# Mutating a minibinder against an Acidihalobacter histidine phosphatase family protein

The target was a histidine phosphatase family protein from Acidihalobacter.

Target sequence: MEVDLLRHGEPVGGLRYRGDGVDDPLSETGWRQMWAAVEGAPGWVRIVSSPMRRAHAFAAALAERLGIACTTDPRLREVGMGAWEGLTREQVQAADAQAFAAYYANPVVGRPPGAESLESLCLRVNAALDDLRGDGPLLVVAHAGVMRAAIARAVEGSAAAMMRIPVPYAGMTRLRRDARGWALVGHSIG

Starting binder sequence: MTKEEYKAKKQAVQPEMFNLILEFAAQGGSKFEDFKKFVRENSPDGEEMLKYFDQEDFKAYVSFD

The two are predicted to dock like this:
Amino acid sequence: MEVDLLRHGEPVGGLRYRGDGVDDPLSETGWRQMWAAVEGAPGWVRIVSSPMRRAHAFAAALAERLGIACTTDPRLREVGMGAWEGLTREQVQAADAQAFAAYYANPVVGRPPGAESLESLCLRVNAALDDLRGDGPLLVVAHAGVMRAAIARAVEGSAAAMMRIPVPYAGMTRLRRDARGWALVGHSIG
Amino acid sequence: MTKEEYKAKKQAVQPEMFNLILEFAAQGGSKFEDFKKFVRENSPDGEEMLKYFDQEDFKAYVSFD
Repeated sequence: MEVDLLRHGEPVGGLRYRGDGVDDPLSETGWRQMWAAVEGAPGWVRIVSSPMRRAHAFAAALAERLGIACTTDPRLREVGMGAWEGLTREQVQAADAQAFAAYYANPVVGRPPGAESLESLCLRVNAALDDLRGDGPLLVVAHAGVMRAAIARAVEGSAAAMMRIPVPYAGMTRLRRDARGWALVGHSIG
Repeated sequence: MTKEEYKAKKQAVQPEMFNLILEFAAQGGSKFEDFKKFVRENSPDGEEMLKYFDQEDFKAYVSFD
């Protein structure tokens, strides 16, 4: 079974840490990014999305255009960012420069106050993906943290390695599941 | 340079630029203008790579939403 994962496009309100607590919608630019990303796409048989607006709005619109089902799974929401939610990089850096640097040096140890652990993210994302049924190809519309968790499992990478996986707006990843488990087919396929 | 060549060069610099973004942020860096200075100071190919990496590229990779 093939599963494509698609990160949402740019949200309204500019560059911020949104996590799972800030539900900004997709911007006009974000809509254009996501429509461009699905041009020439495979024949997806259904869509599963994060319930968050920046992911689900496009997932629902695409499903309607393709005449296929769209459902949501709350386990596919972005990683909780705790106290940083709603803040810009500059606001976080200005408030606590050491905490800002520590997160990027090691996101496992430098986790923002009140944020979800990367272990919790991995457990819920992997459970959601393992619950997928059918012959595919399936499309999952979600977030950078979700895609990083799914890729890290497929390649048997550590939680710390997730930070090294670049996931641009409207970036796409192909995974395959078979009797042997999950495999990474390709990443950033446009 | 053709459009295809430009696109290929743009894609080719993304991995190194992403690593530099992580290093920059780990040192407390946040703004794109400061990132450009960081690239010039920390990569022998920095000026060449910056021809193929702009503020929209930076924004896409530093977002955590």

All structures and outcomes here came from comparing computed predictions, and none was measured.

## 1. Serine in place of Ala60

With serine in place of Ala60, the binder was predicted to bind more strongly than the starting design. In helix 4, alanine had rested on target Tyr169 and made a backbone hydrogen bond to target Arg7. Serine kept both contacts, reached target Pro168 and hydrogen-bonded to the Tyr169 backbone, a plausible benefit of its small hydroxyl group. Binder Gln14 and Tyr61 also gained contacts with target Gly190. This candidate became the working design.

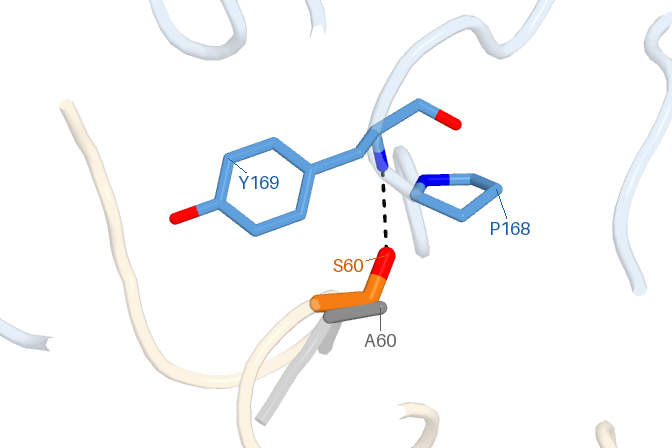
Serine (orange) in place of binder Ala60 (gray), with target Pro168 and Tyr169 (blue). Only one of the repeated predictions is pictured each time, with dashes for its possible hydrogen bonds; the discussion ignores those that don't recur across predictions.

## 2. Glutamate in place of Phe64

Predicted affinity with glutamate in place of Phe64 stood far below that of the working design. The ring, in the binder's terminal loop, had lain against target Tyr104, Arg148 and Met163. The candidate had no reliable pose, perhaps because a charge was costly in these partly nonpolar surroundings.

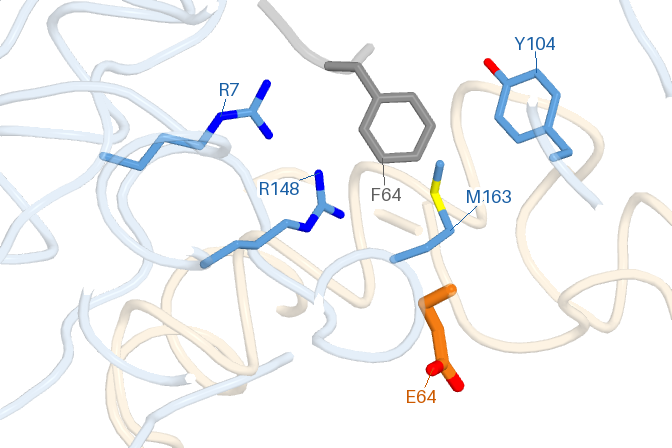
Glutamate in place of binder Phe64, overlaid on the earlier pose, with target Tyr104, Arg148 and Met163.

## 3. Arginine in place of Asp65

Arginine in place of Asp65 left the modelled hold on the target far looser than the working design's. The binder's terminal aspartate had formed salt bridges with target Arg7 and Arg18. No dependable complex emerged with arginine, which those positive residues probably repelled.

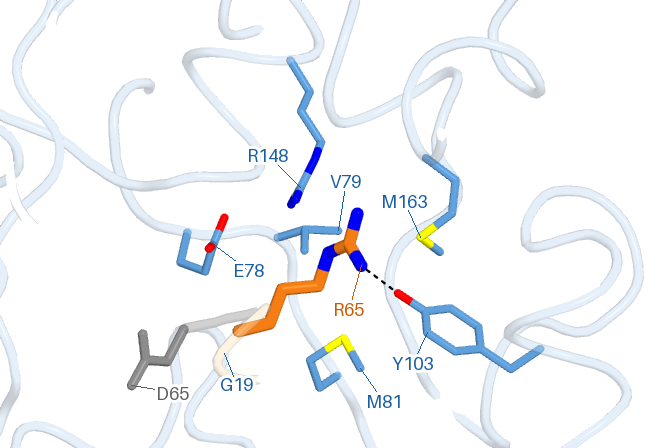
Arginine in place of binder Asp65, with target Glu78, Met81, Tyr103 and Arg148.

## 4. Glycine in place of Glu56

With glycine in place of Glu56, the predicted interaction was strongly disfavored. This helix 4 glutamate had sat near the like charge of target Glu10, yet removing it left the binder's placement uncertain. The contacts did not explain this, though flexible glycine may have destabilized the helix.

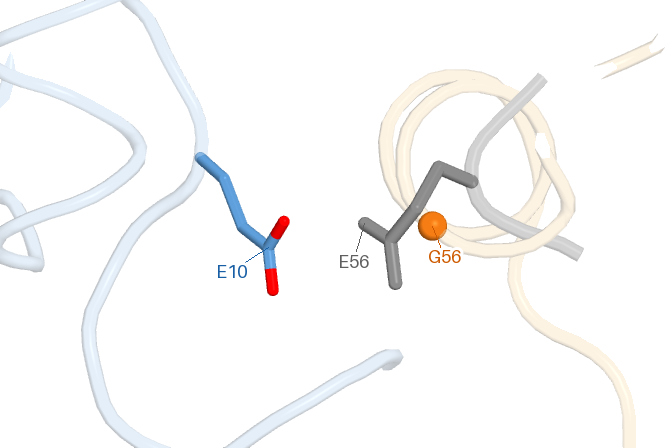
Glycine in place of binder Glu56, overlaid on the earlier pose, with target Glu10.

## 5. Isoleucine in place of Phe58

The candidate with isoleucine in place of Phe58 was modelled as a severely compromised binder. Phe58, in helix 4, had only grazed target Arg89, so its contacts hardly accounted for the loss of a trustworthy pose. The ring may instead have supported the binder's own fold.

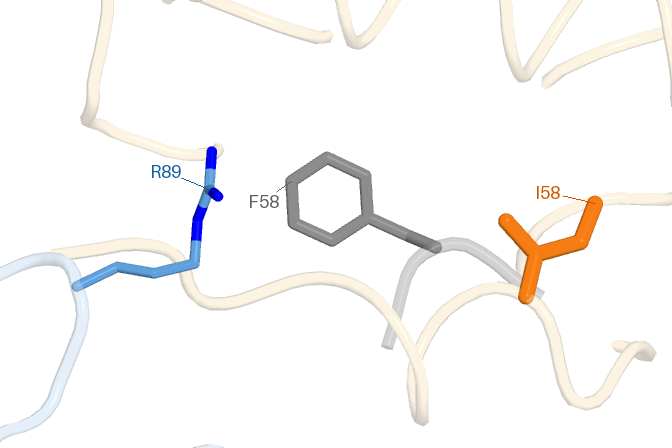
Isoleucine in place of binder Phe58, overlaid on the earlier pose, with target Arg89.

## 6. Glutamine in place of Asp65

With glutamine in place of Asp65, the binder was expected to bind about as strongly as the working design. The salt bridges disappeared, but glutamine lay against target Tyr17, Glu78 and Met81 and hydrogen-bonded to the backbones of target Arg18 and Gly19. These neutral contacts apparently compensated. The working design kept aspartate.

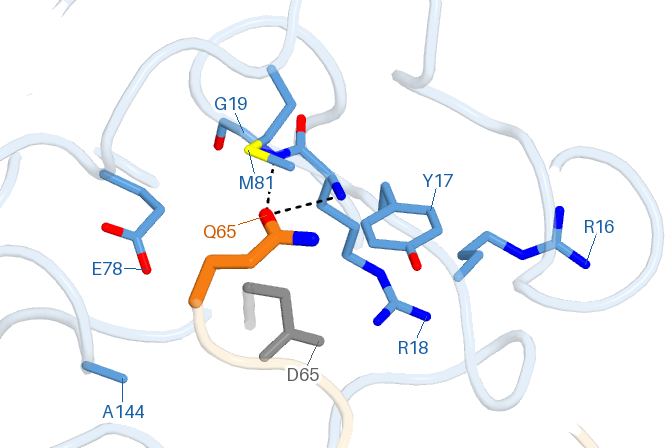
Glutamine in place of binder Asp65, with target Tyr17, Arg18, Gly19, Glu78 and Met81.

## 7. Isoleucine in place of Phe18

Computed affinity with isoleucine in place of Phe18 fell far below the working design's. From helix 1, the ring had covered target Arg164, Ile165 and Pro166. The candidate could not be placed with confidence, suggesting that a shorter, branched side chain could not span that surface.

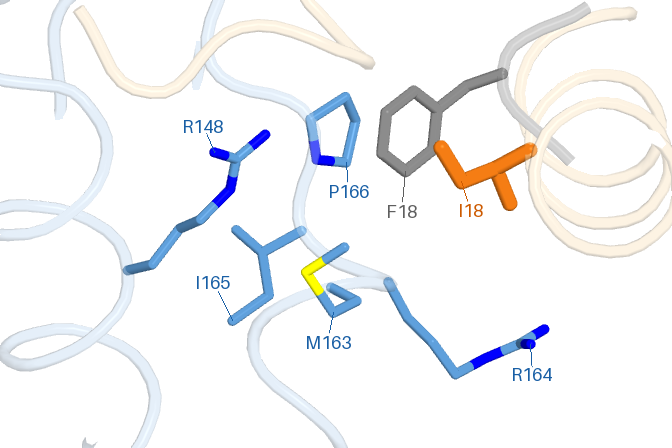
Isoleucine in place of binder Phe18, with target Arg164, Ile165 and Pro166.

## 8. Aspartate in place of Val62

Aspartate in place of Val62 loosened the predicted hold relative to the working design. The helix 4 valine had touched target Leu15 and Arg89. Aspartate still met Leu15 and formed a salt bridge with Arg89, but among other shifts, binder Gly29 lost its bond to Arg89 and the contacts with target Gly190 vanished. The bridge may not have repaid the cost of stripping water from a charge.

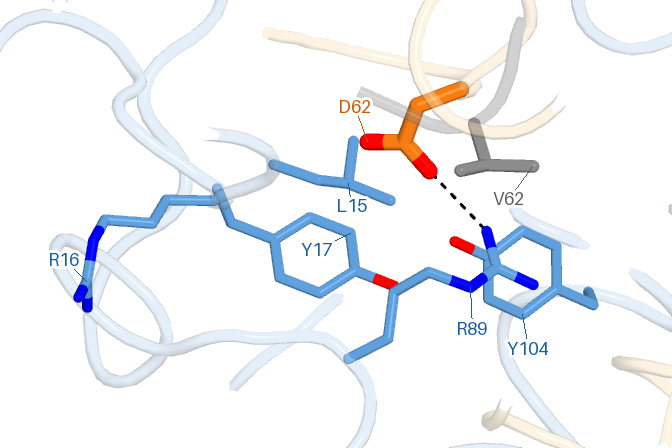
Aspartate in place of binder Val62, with target Leu15 and Arg89.

## 9. Tyrosine in place of Lys31

With tyrosine in place of Lys31, the modelled interaction was heavily disfavored. Both side chains at this loop position touched target Glu90, but only lysine complemented its charge. Binder Ser30 also lost a backbone hydrogen bond to target Arg89, and contacts with target Gly190 lapsed. These changes may have contributed, though they did not clearly explain so large a drop.

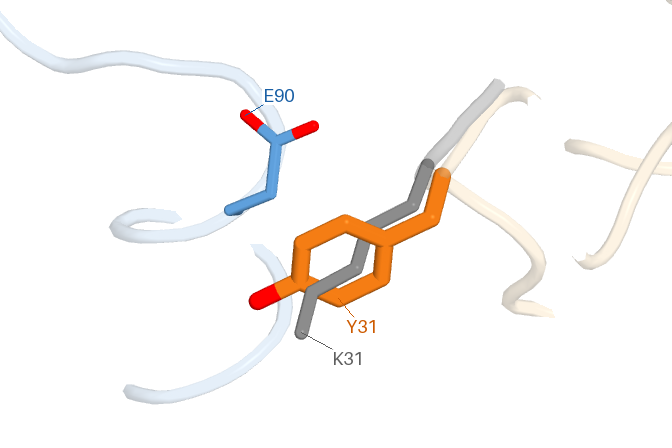
Tyrosine in place of binder Lys31, with target Glu90.

## 10. Tryptophan in place of Ala25

The candidate with tryptophan in place of Ala25 behaved in prediction as a much poorer binder than the working design. Alanine's methyl group, on helix 1, had sat against target Tyr104. Tryptophan yielded no convincing pose, probably for lack of room.

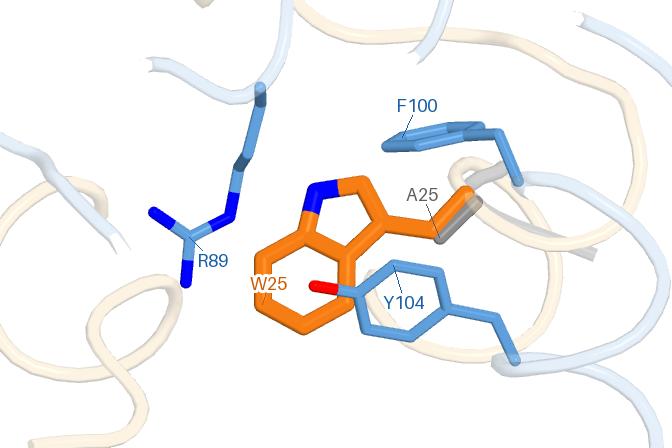
Tryptophan in place of binder Ala25, with target Arg89, Phe100 and Tyr104.

## 11. Phenylalanine in place of Ala25

With phenylalanine in place of Ala25, the binder was predicted to bind more weakly than the working design. The ring reached target Arg89 and Phe100 as well as Tyr104, but binder Gly29 and Ser30 lost contacts with Arg89. As with tryptophan, extra bulk seemed to disturb a close fit.

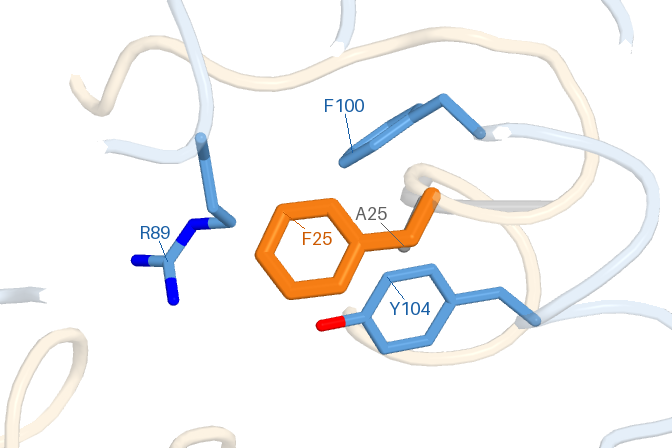
Phenylalanine in place of binder Ala25, with target Arg89, Phe100 and Tyr104.

## 12. Isoleucine in place of Gln14

Predicted affinity with isoleucine in place of Gln14 stood above the working design's. This helix 1 position traded contact with target Gly190 for Ile189, and binder Tyr61 gained contact with target Val167. Pairing two nonpolar side chains probably helped. The candidate, carrying Ser60 and Ile14, became the working design.

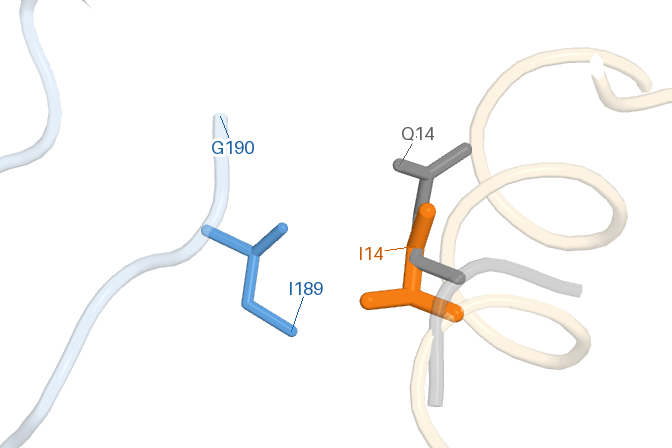
Isoleucine in place of binder Gln14, with target Ile189 and Gly190.

## 13. Methionine in place of Val62

Methionine in place of Val62 left the computed hold about as it was. Methionine gave up target Leu15 but stayed against target Arg89 and added a backbone hydrogen bond to it, while binder Gly29 and Ser30 lost theirs. Gains and losses apparently balanced, and the working design kept valine.

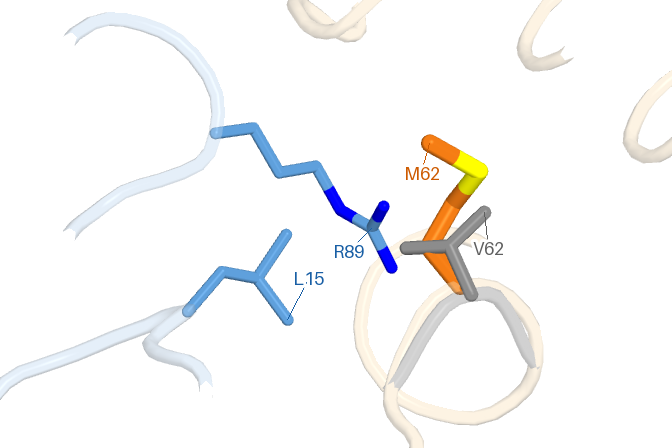
Methionine in place of binder Val62, with target Leu15 and Arg89.

## 14. Glycine in place of Asp65

With glycine in place of Asp65, the predicted interaction was essentially unaffected. The salt bridges to target Arg7 and Arg18 gave way to backbone hydrogen bonds with target Arg54 and Glu78. Like glutamine, glycine suggested that an acidic side chain was optional here. The mutation was not carried forward.

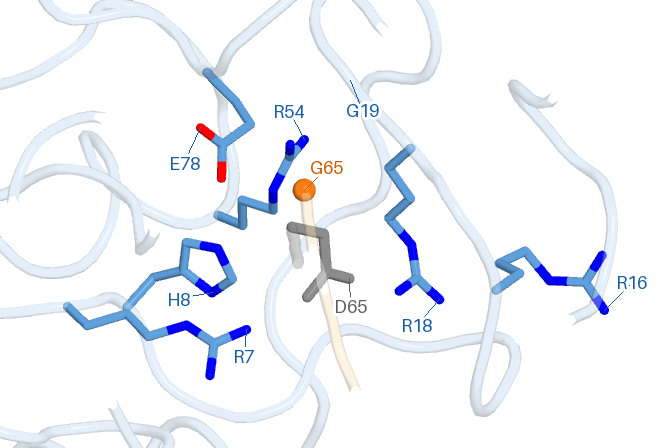
Glycine in place of binder Asp65, with target Arg7, Arg18, Arg54 and Glu78.

## 15. Leucine in place of Ser60

The candidate with leucine in place of Ser60 was modelled as a weaker binder than the working design. Leucine still touched target Tyr169 but lost the hydrogen bonds to its backbone and to target Arg7, along with contact with target Pro168. The site appeared to prefer a small hydrogen-bonding side chain.

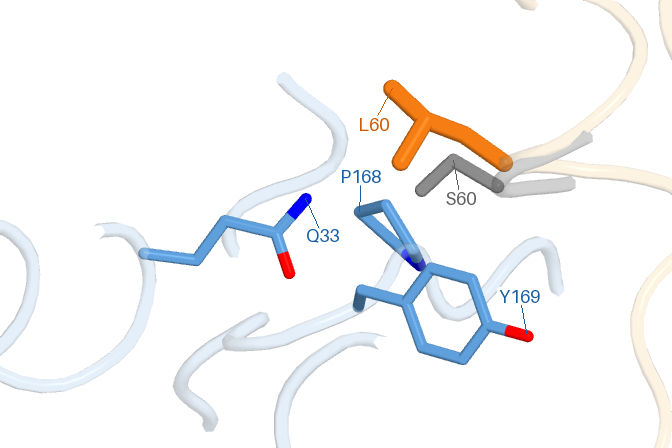
Leucine in place of binder Ser60, with target Gln33, Pro168 and Tyr169.

## 16. Leucine in place of Tyr61

With leucine in place of Tyr61, the binder was expected to bind more weakly than the working design. The helix 4 tyrosine had spread across target Pro166, Val167, Pro168 and Ile189, whereas leucine reached only Pro168. Aromatic rings sit well against prolines, which may explain the preference.

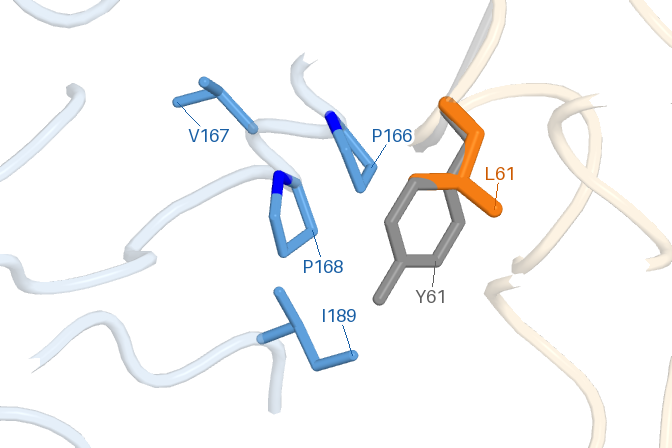
Leucine in place of binder Tyr61, with target Pro166, Val167, Pro168 and Ile189.

## 17. Isoleucine in place of Phe64

Computed affinity with isoleucine in place of Phe64 rose above the working design's. Where the ring had met target Tyr104, Arg148 and Met163, isoleucine settled against target Tyr17, Met81 and Tyr103 and made a backbone-to-backbone hydrogen bond with target Arg18. Unlike glutamate, it kept the position nonpolar, and its shape may have let the loop seat better. This mutation joined the working design.

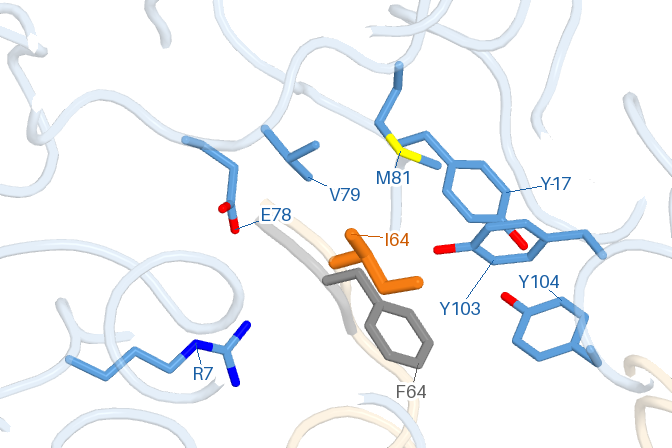
Isoleucine in place of binder Phe64, with target Tyr17, Met81, Tyr103 and Tyr104.

## The final design and what the target wants

The best design overall combined Ile14, Ser60 and Ile64. It had a confidently modelled interface and was predicted to bind far better than the start.

Final sequence: MTKEEYKAKKQAVIPEMFNLILEFAAQGGSKFEDFKKFVRENSPDGEEMLKYFDQEDFKSYVSID

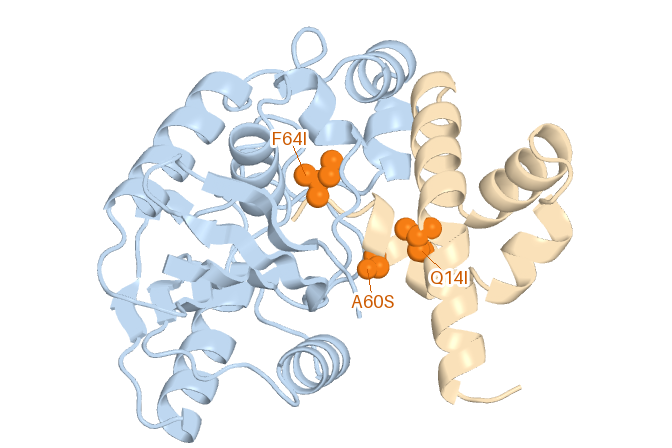
The final complex, with the target pale blue, the binder pale orange and side chains that differ from the start as orange spheres.

On the binder's helix 1, the predictions favored nonpolar Ile14, aromatic Phe18 over target Arg164 to Pro166, and small Ala25 against target Tyr104. In the following loop, they preferred positive Lys31 beside target Glu90.

On helix 4, they favored small, polar Ser60 at target Tyr169, aromatic Tyr61 over the target's prolines, and nonpolar valine or methionine at position 62. Binder Glu56 and Phe58 were worth keeping, possibly for the fold. At the binder's tail, Ile64 suited target Tyr17, Met81 and Tyr103, while position 65 accepted aspartate, glutamine or glycine.

The predictions argued against bulk at binder positions 25 and 60, loss of the rings at 18 and 61, tyrosine at 31, negative charge at 62 and 64, and positive charge at 65.